The target is a MafI family immunity protein from Gammaproteobacteria. Its site is a mostly helical surface, where tyrosines and aliphatic side chains lie among acidic residues.

Target sequence: MFADRIIMFGKRFEGRLDPVLLSGALDYIVYNEESLAFEVLCDHICEYDILITSEEYDEAIRLVEDIGFDLREGPFKYLLSLRK

Starting design, a 71-residue minibinder: PSKRRSSSRRSRFDLLVEEMDPEVEKEIKEVVRENINTKDPRDIIQIAKERFGDSLIIAYIAVDEYPRLKQ

Backbone model:
């Protein structure tokens, strides 16, 4: 359901996030675990302090809401602090 | 305050795995190993979730074991 959106979102981080970490996060989609892929990707973004644009933040928040995650939990609560 | 400010570059999932009962973690990995040659990886992940809990941490452990066994 969300695989293409998560892949498109993740590809924006080529050059900013270690390619091994990026591909590892997106690989969960192959196992039909797209929610896990997105959370792992956001976790990497937060752990490595990857700055994100306002457009990237807005899409991340839309994905959080559309997938059904809680913005107050996991890595999602820290994404605002990374917005440029 | 944020957990991401710890000195380690460890993901939230890696920390949660450390807090898990080691025997449960081992059993999840055994489900993958026992079935990898006979079942679709997506079915194996589902079996693990049905047996040990429908949560992302169970899927995280199972998927991470699967690619290493294929390589």

Every structure and binding outcome described here is computed, not measured.

At the start, binder helix 4 lays Leu56, Ala59, Tyr60, Val63 and Tyr66 across target Tyr28, Tyr31, Glu33, Leu36, Val40 and Phe69. Binder helix 3 meets target Tyr31, Asn32 and Glu33. From binder helix 1, Phe13 rests on target Leu36, Glu39 and Val40, while Arg12 pairs with Glu39. Each mutant carries a replacement in the binder and is compared with the baseline, the best design so far.

## Mutant 1: Tyr60→Thr

Tyr60→Thr, in helix 4, is expected to hurt binding severely. The tyrosine lies against target Tyr28, Leu36 and Val40, whereas the mutant cannot be placed on the target with confidence. Threonine is probably too small to cover this hydrophobic patch, and Tyr60 stays.

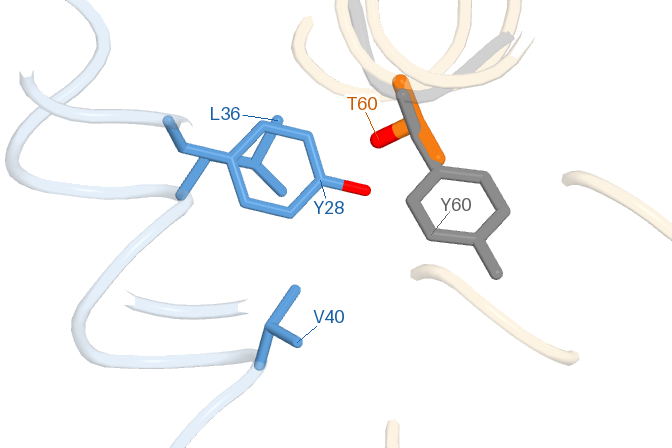
Tyr60→Thr, with the old side chain in gray, the new one in orange, and target Tyr28, Leu36 and Val40 in blue. Throughout, dashed lines are the polar contacts of just the one model drawn; the text counts only contacts that most of the models share.

## Mutant 2: Ser2→Pro

By the model, Ser2→Pro in the N-terminal loop leaves binding about as likely as before. Serine has no lasting target contact, and proline only grazes target Tyr48. Binder Tyr60 also loses its contact with target Val40, at no apparent cost. The baseline stands.

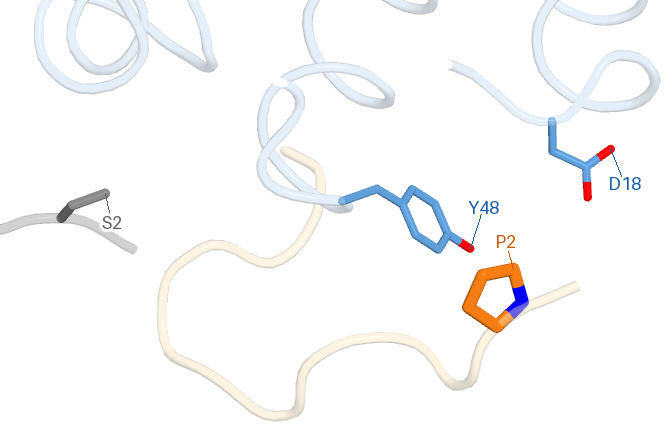
Ser2→Pro near target Asp18 and Tyr48, with the old binder overlaid on the new pose.

## Mutant 3: Lys3→Arg

The loop replacement Lys3→Arg is expected neither to help nor to hurt. The positive charge is conserved, and neither side chain engages the target steadily. Binder Tyr60 again slips off target Val40. The replacement is not kept.

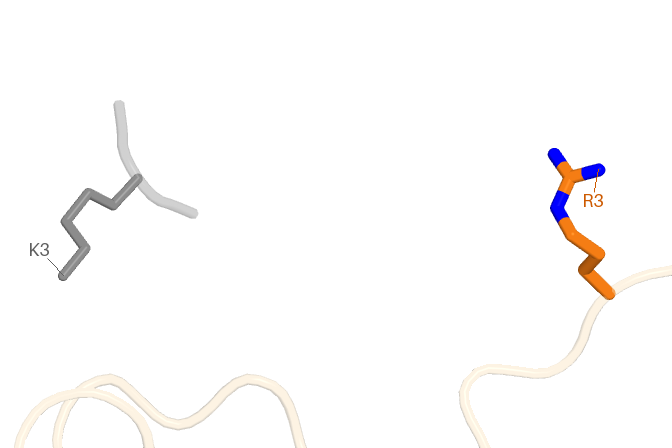
Lys3→Arg, with the old binder overlaid on the new pose and no target residue near enough to draw.

## Mutant 4: Arg9→Ala

Arg9→Ala, further along the loop, makes little difference to predicted binding. Arginine brushes target Glu47, while alanine has no steady partner, so that marginal contact seems dispensable. Binder Tyr60 leaves target Val40 here too, and the baseline is unchanged.

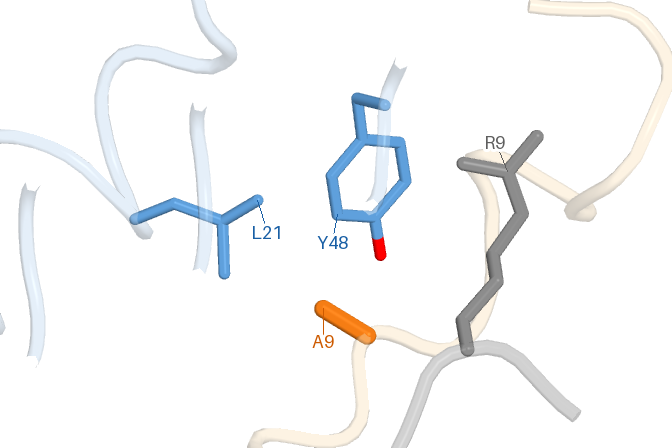
Arg9→Ala with target Leu21 and Tyr48, the old binder superimposed on the new pose.

## Mutant 5: Leu56→Ile

With Leu56→Ile in helix 4, the design is less likely to bind, by the model. Leucine sits against target Leu36 and Phe69, but its isomer yields no reliable pose. Isoleucine branches next to the backbone, a shape that may fit this spot or the helix poorly. The mutant is set aside.

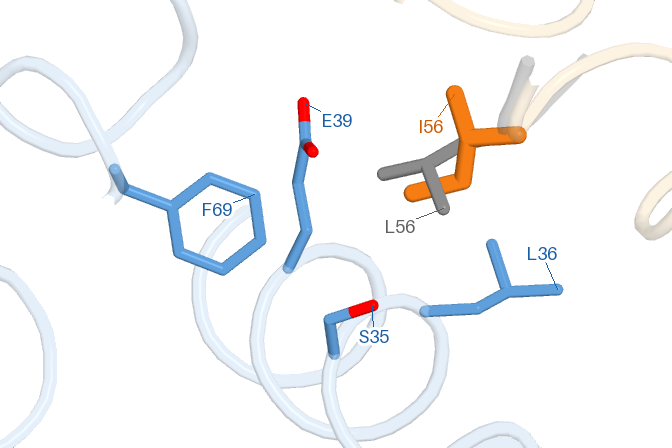
Leu56→Ile beside target Ser35, Leu36, Glu39 and Phe69.

## Mutant 6: Tyr60→Ile

The model makes binding far less likely after Tyr60→Ile. The ring that covers target Tyr28, Leu36 and Val40 is gone, and no dependable pose emerges. Taken with the threonine result, this suggests that hydrophobicity alone cannot replace tyrosine's reach and flat face. The baseline keeps Tyr60.

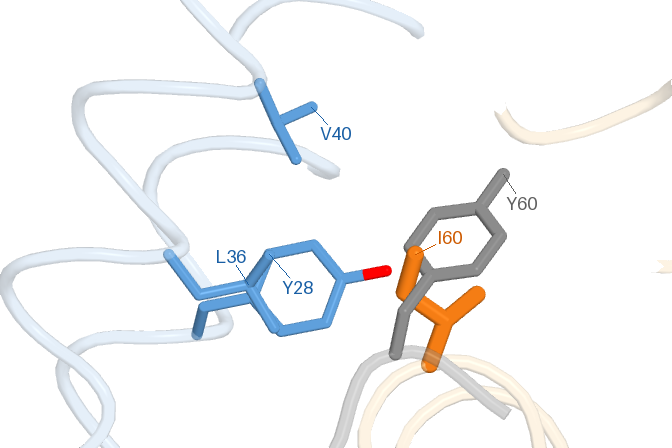
Tyr60→Ile facing target Tyr28, Leu36 and Val40.

## Mutant 7: Arg9→Glu

Arg9→Glu reverses a loop charge and is expected to hurt. Both side chains only skim target Glu47, and the loss of binder Tyr60's contact with target Val40 also occurs in neutral mutants, so contacts explain little. Since alanine is tolerated, repulsion from an acidic target is a plausible cause. Arg9 stays.

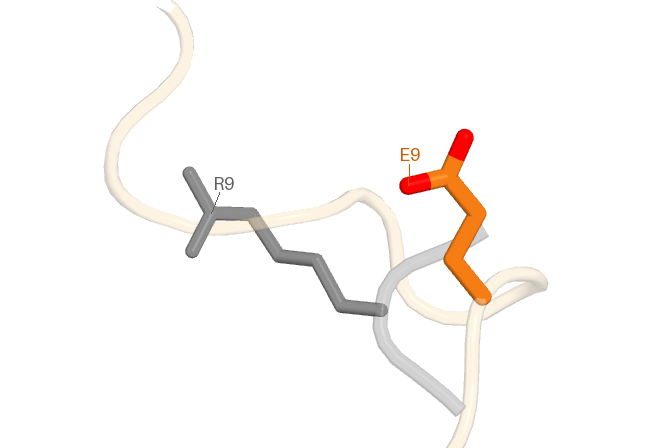
Arg9→Glu, with the old binder superimposed on the new pose and no target residue within drawing range.

## Mutant 8: Arg12→Glu

In helix 1, Arg12→Glu lowers the modelled likelihood of binding. Arginine forms a salt bridge with target Glu39, makes a backbone hydrogen bond to Asp43 and leans on Gly74. The mutant's placement is uncertain, probably because a carboxylate now faces these acids. It is not carried forward.

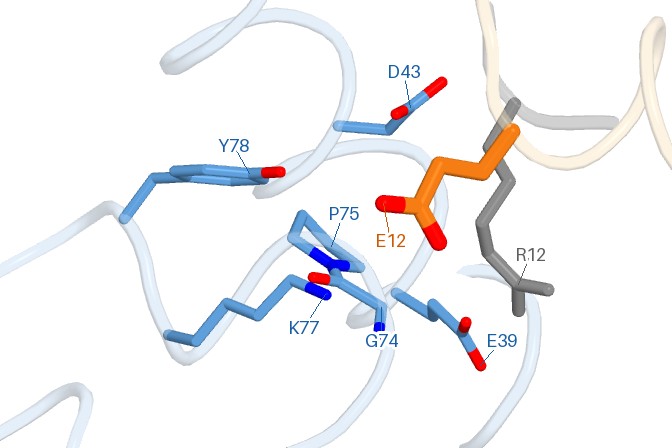
Arg12→Glu among target Glu39, Asp43, Gly74, Pro75, Lys77 and Tyr78.

## Mutant 9: Ala59→Ser

No real change in binding is expected from Ala59→Ser in helix 4. Serine keeps alanine's packing against target Glu33 and adds a hydrogen bond to it, while binder Tyr60 loses target Val40. The new bond may only repay the cost of stripping water from the hydroxyl. The baseline retains Ala59.

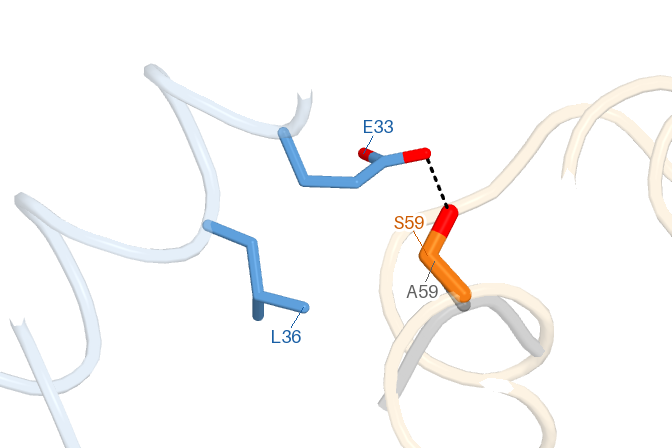
Ala59→Ser next to target Glu33 and Leu36.

## Mutant 10: Val63→Ile

Val63→Ile, in helix 4, is expected to help. Valine touches target Tyr28 and Tyr31, and isoleucine holds both while also reaching Glu33. The extra carbon seems to fill spare room beside the rings, although binder Tyr60 gives up target Val40. This mutant becomes the baseline.

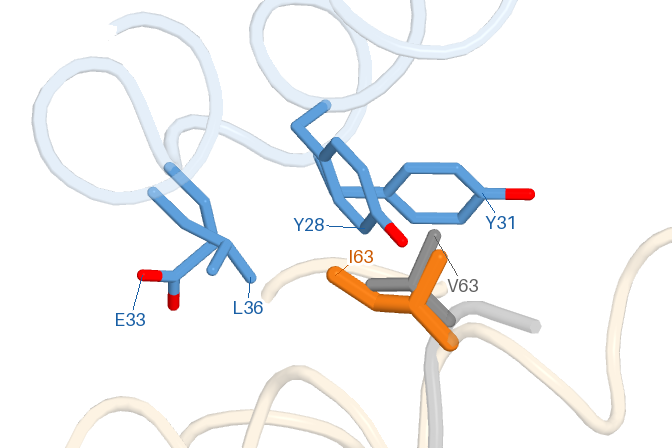
Val63→Ile with target Tyr28, Tyr31, Glu33 and Leu36.

## Mutant 11: Ser11→Asn

Ser11→Asn, in the loop just before helix 1, leaves predicted binding level with the new baseline. Serine grazes target Asp43, and asparagine lightly touches Glu47 as well. Such glancing contacts appear to add little, and Ser11 remains.

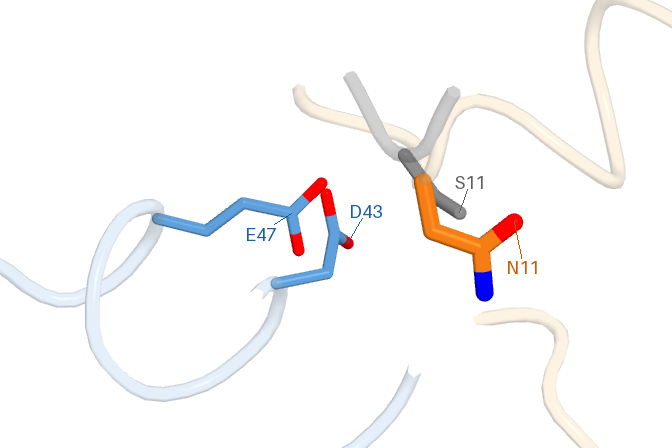
Ser11→Asn near target Asp43 and Glu47.

## Mutant 12: Arg12→His

Binding is less likely, by the model, with Arg12→His. In the current baseline, arginine forms a salt bridge with target Glu39. Histidine substitutes a hydrogen bond, makes a backbone hydrogen bond to target Asp43 and rests on Gly74, while binder Tyr60 regains target Val40. These gains apparently cannot make up for the lost charge, as histidine is mostly neutral. The glutamate result fits that reading, and Arg12 stays.

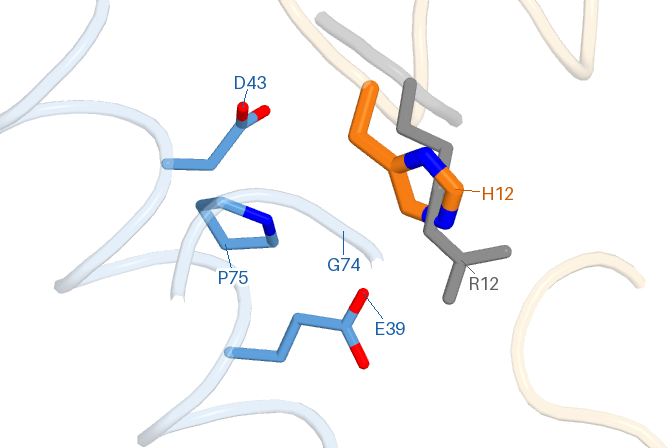
Arg12→His beside target Glu39, Asp43, Gly74 and Pro75.

## Mutant 13: Ile45→Val

Ile45→Val shortens a helix 3 side chain and is expected to hurt. The baseline's isoleucine only just reaches target Glu33, whereas valine packs against it and the binder shifts on the target. The closer contact may come at the price of a poorer overall fit. The replacement is dropped.

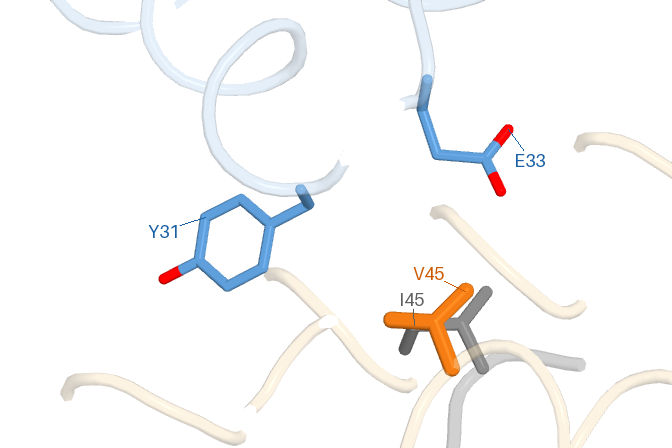
Ile45→Val alongside target Tyr31 and Glu33.

## Mutant 14: Leu56→Asn

Leu56→Asn makes the design far more likely to bind, by the model. Leucine lies on target Leu36 and Phe69. Asparagine gives up Phe69 but keeps Leu36, packs against Ser35, and hydrogen-bonds to Ser35 and Glu39. Elsewhere, binder Arg12 gains packing and a salt bridge with target Asp43, and binder Gln46 gains a hydrogen bond to target Glu33.

The amide seems to satisfy polar groups that neither leucine nor isoleucine can, and it may let neighbouring helices settle into place. This mutant, which also carries Ile63, is the new baseline.

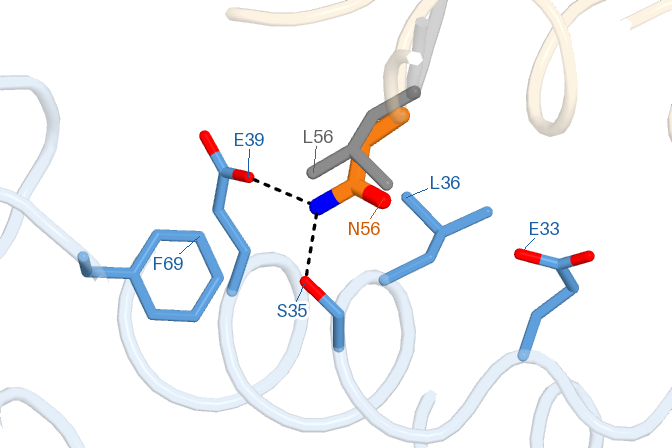
Leu56→Asn among target Glu33, Ser35, Leu36, Glu39 and Phe69.

## Mutant 15: Ile63→Phe

Ile63→Phe, in helix 4, is expected to hurt binding. Like isoleucine, phenylalanine contacts target Tyr28, Tyr31 and Glu33. However, binder Ile45 loses its packing with target Tyr31, as does binder Ala59 with target Glu33. The ring probably overfills a space that valine underfills, propping its neighbours away. Ile63 is retained.

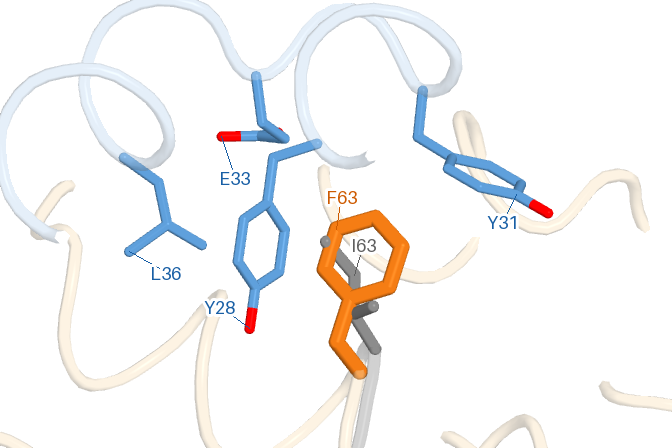
Ile63→Phe with target Tyr28, Tyr31, Glu33 and Leu36.

## Mutant 16: Pro67→Lys

By the model, Pro67→Lys in helix 4 makes binding more likely. Proline has no steady target contact, while lysine forms a salt bridge with target Asp27 and lies along Tyr31. Its long chain and charged tip suit an aromatic ring next to an acid, and removing proline may also steady the helix. The replacement is kept.

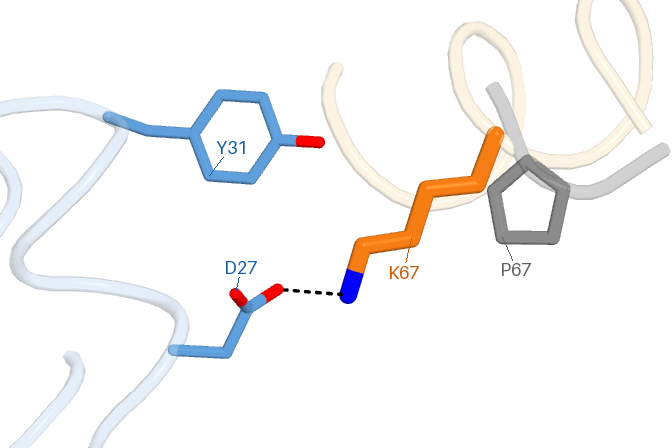
Pro67→Lys beside target Asp27 and Tyr31.

## The resulting design

The best design combines Val63→Ile, Leu56→Asn and Pro67→Lys. It is predicted to be far more likely to bind than the starting design, and its interface is modelled with confidence.

Final sequence: PSKRRSSSRRSRFDLLVEEMDPEVEKEIKEVVRENINTKDPRDIIQIAKERFGDSNIIAYIAIDEYKRLKQ

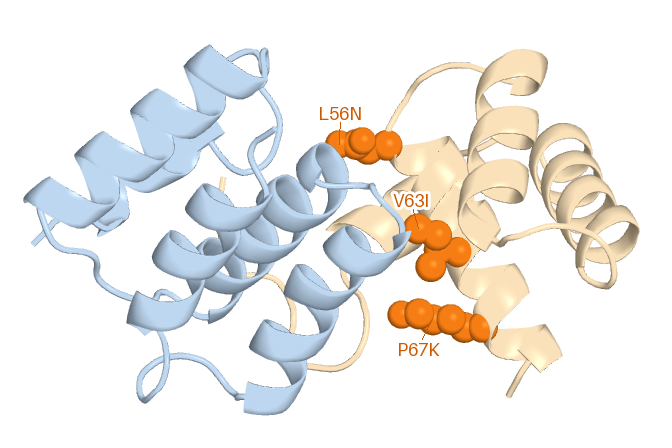
The final complex, with the target in pale blue, the binder in pale orange, and side chains that differ from the start as orange spheres.

## What this target wants

The predictions favor a helix 4 that matches both the hydrophobic and the polar parts of the site. Binder position 60 does best with a large aromatic side chain over target Tyr28 and Leu36, and position 63 with a medium aliphatic one against target Tyr28, Tyr31 and Glu33. At position 56, they favor a small amide that bonds to target Ser35 and Glu39. Long, positive side chains are favored at binder position 12, facing target Glu39 and Asp43, and at 67, facing target Asp27.

Other binder residues support the modelled interface but are untested by replacement. Phe13 covers target Leu36, Glu39 and Val40; Pro41, Arg42 and Tyr66 gather around target Tyr31; and Gln46 and Lys49 make polar contacts with target Glu33.

The predictions argue against acidic residues at binder positions 9 and 12, histidine at 12, a shorter side chain at 45, isoleucine at 56, smaller branched residues at 60 and a bulky ring at 63. The other loop replacements tried, and a hydroxyl at 59, are expected to offer no gain.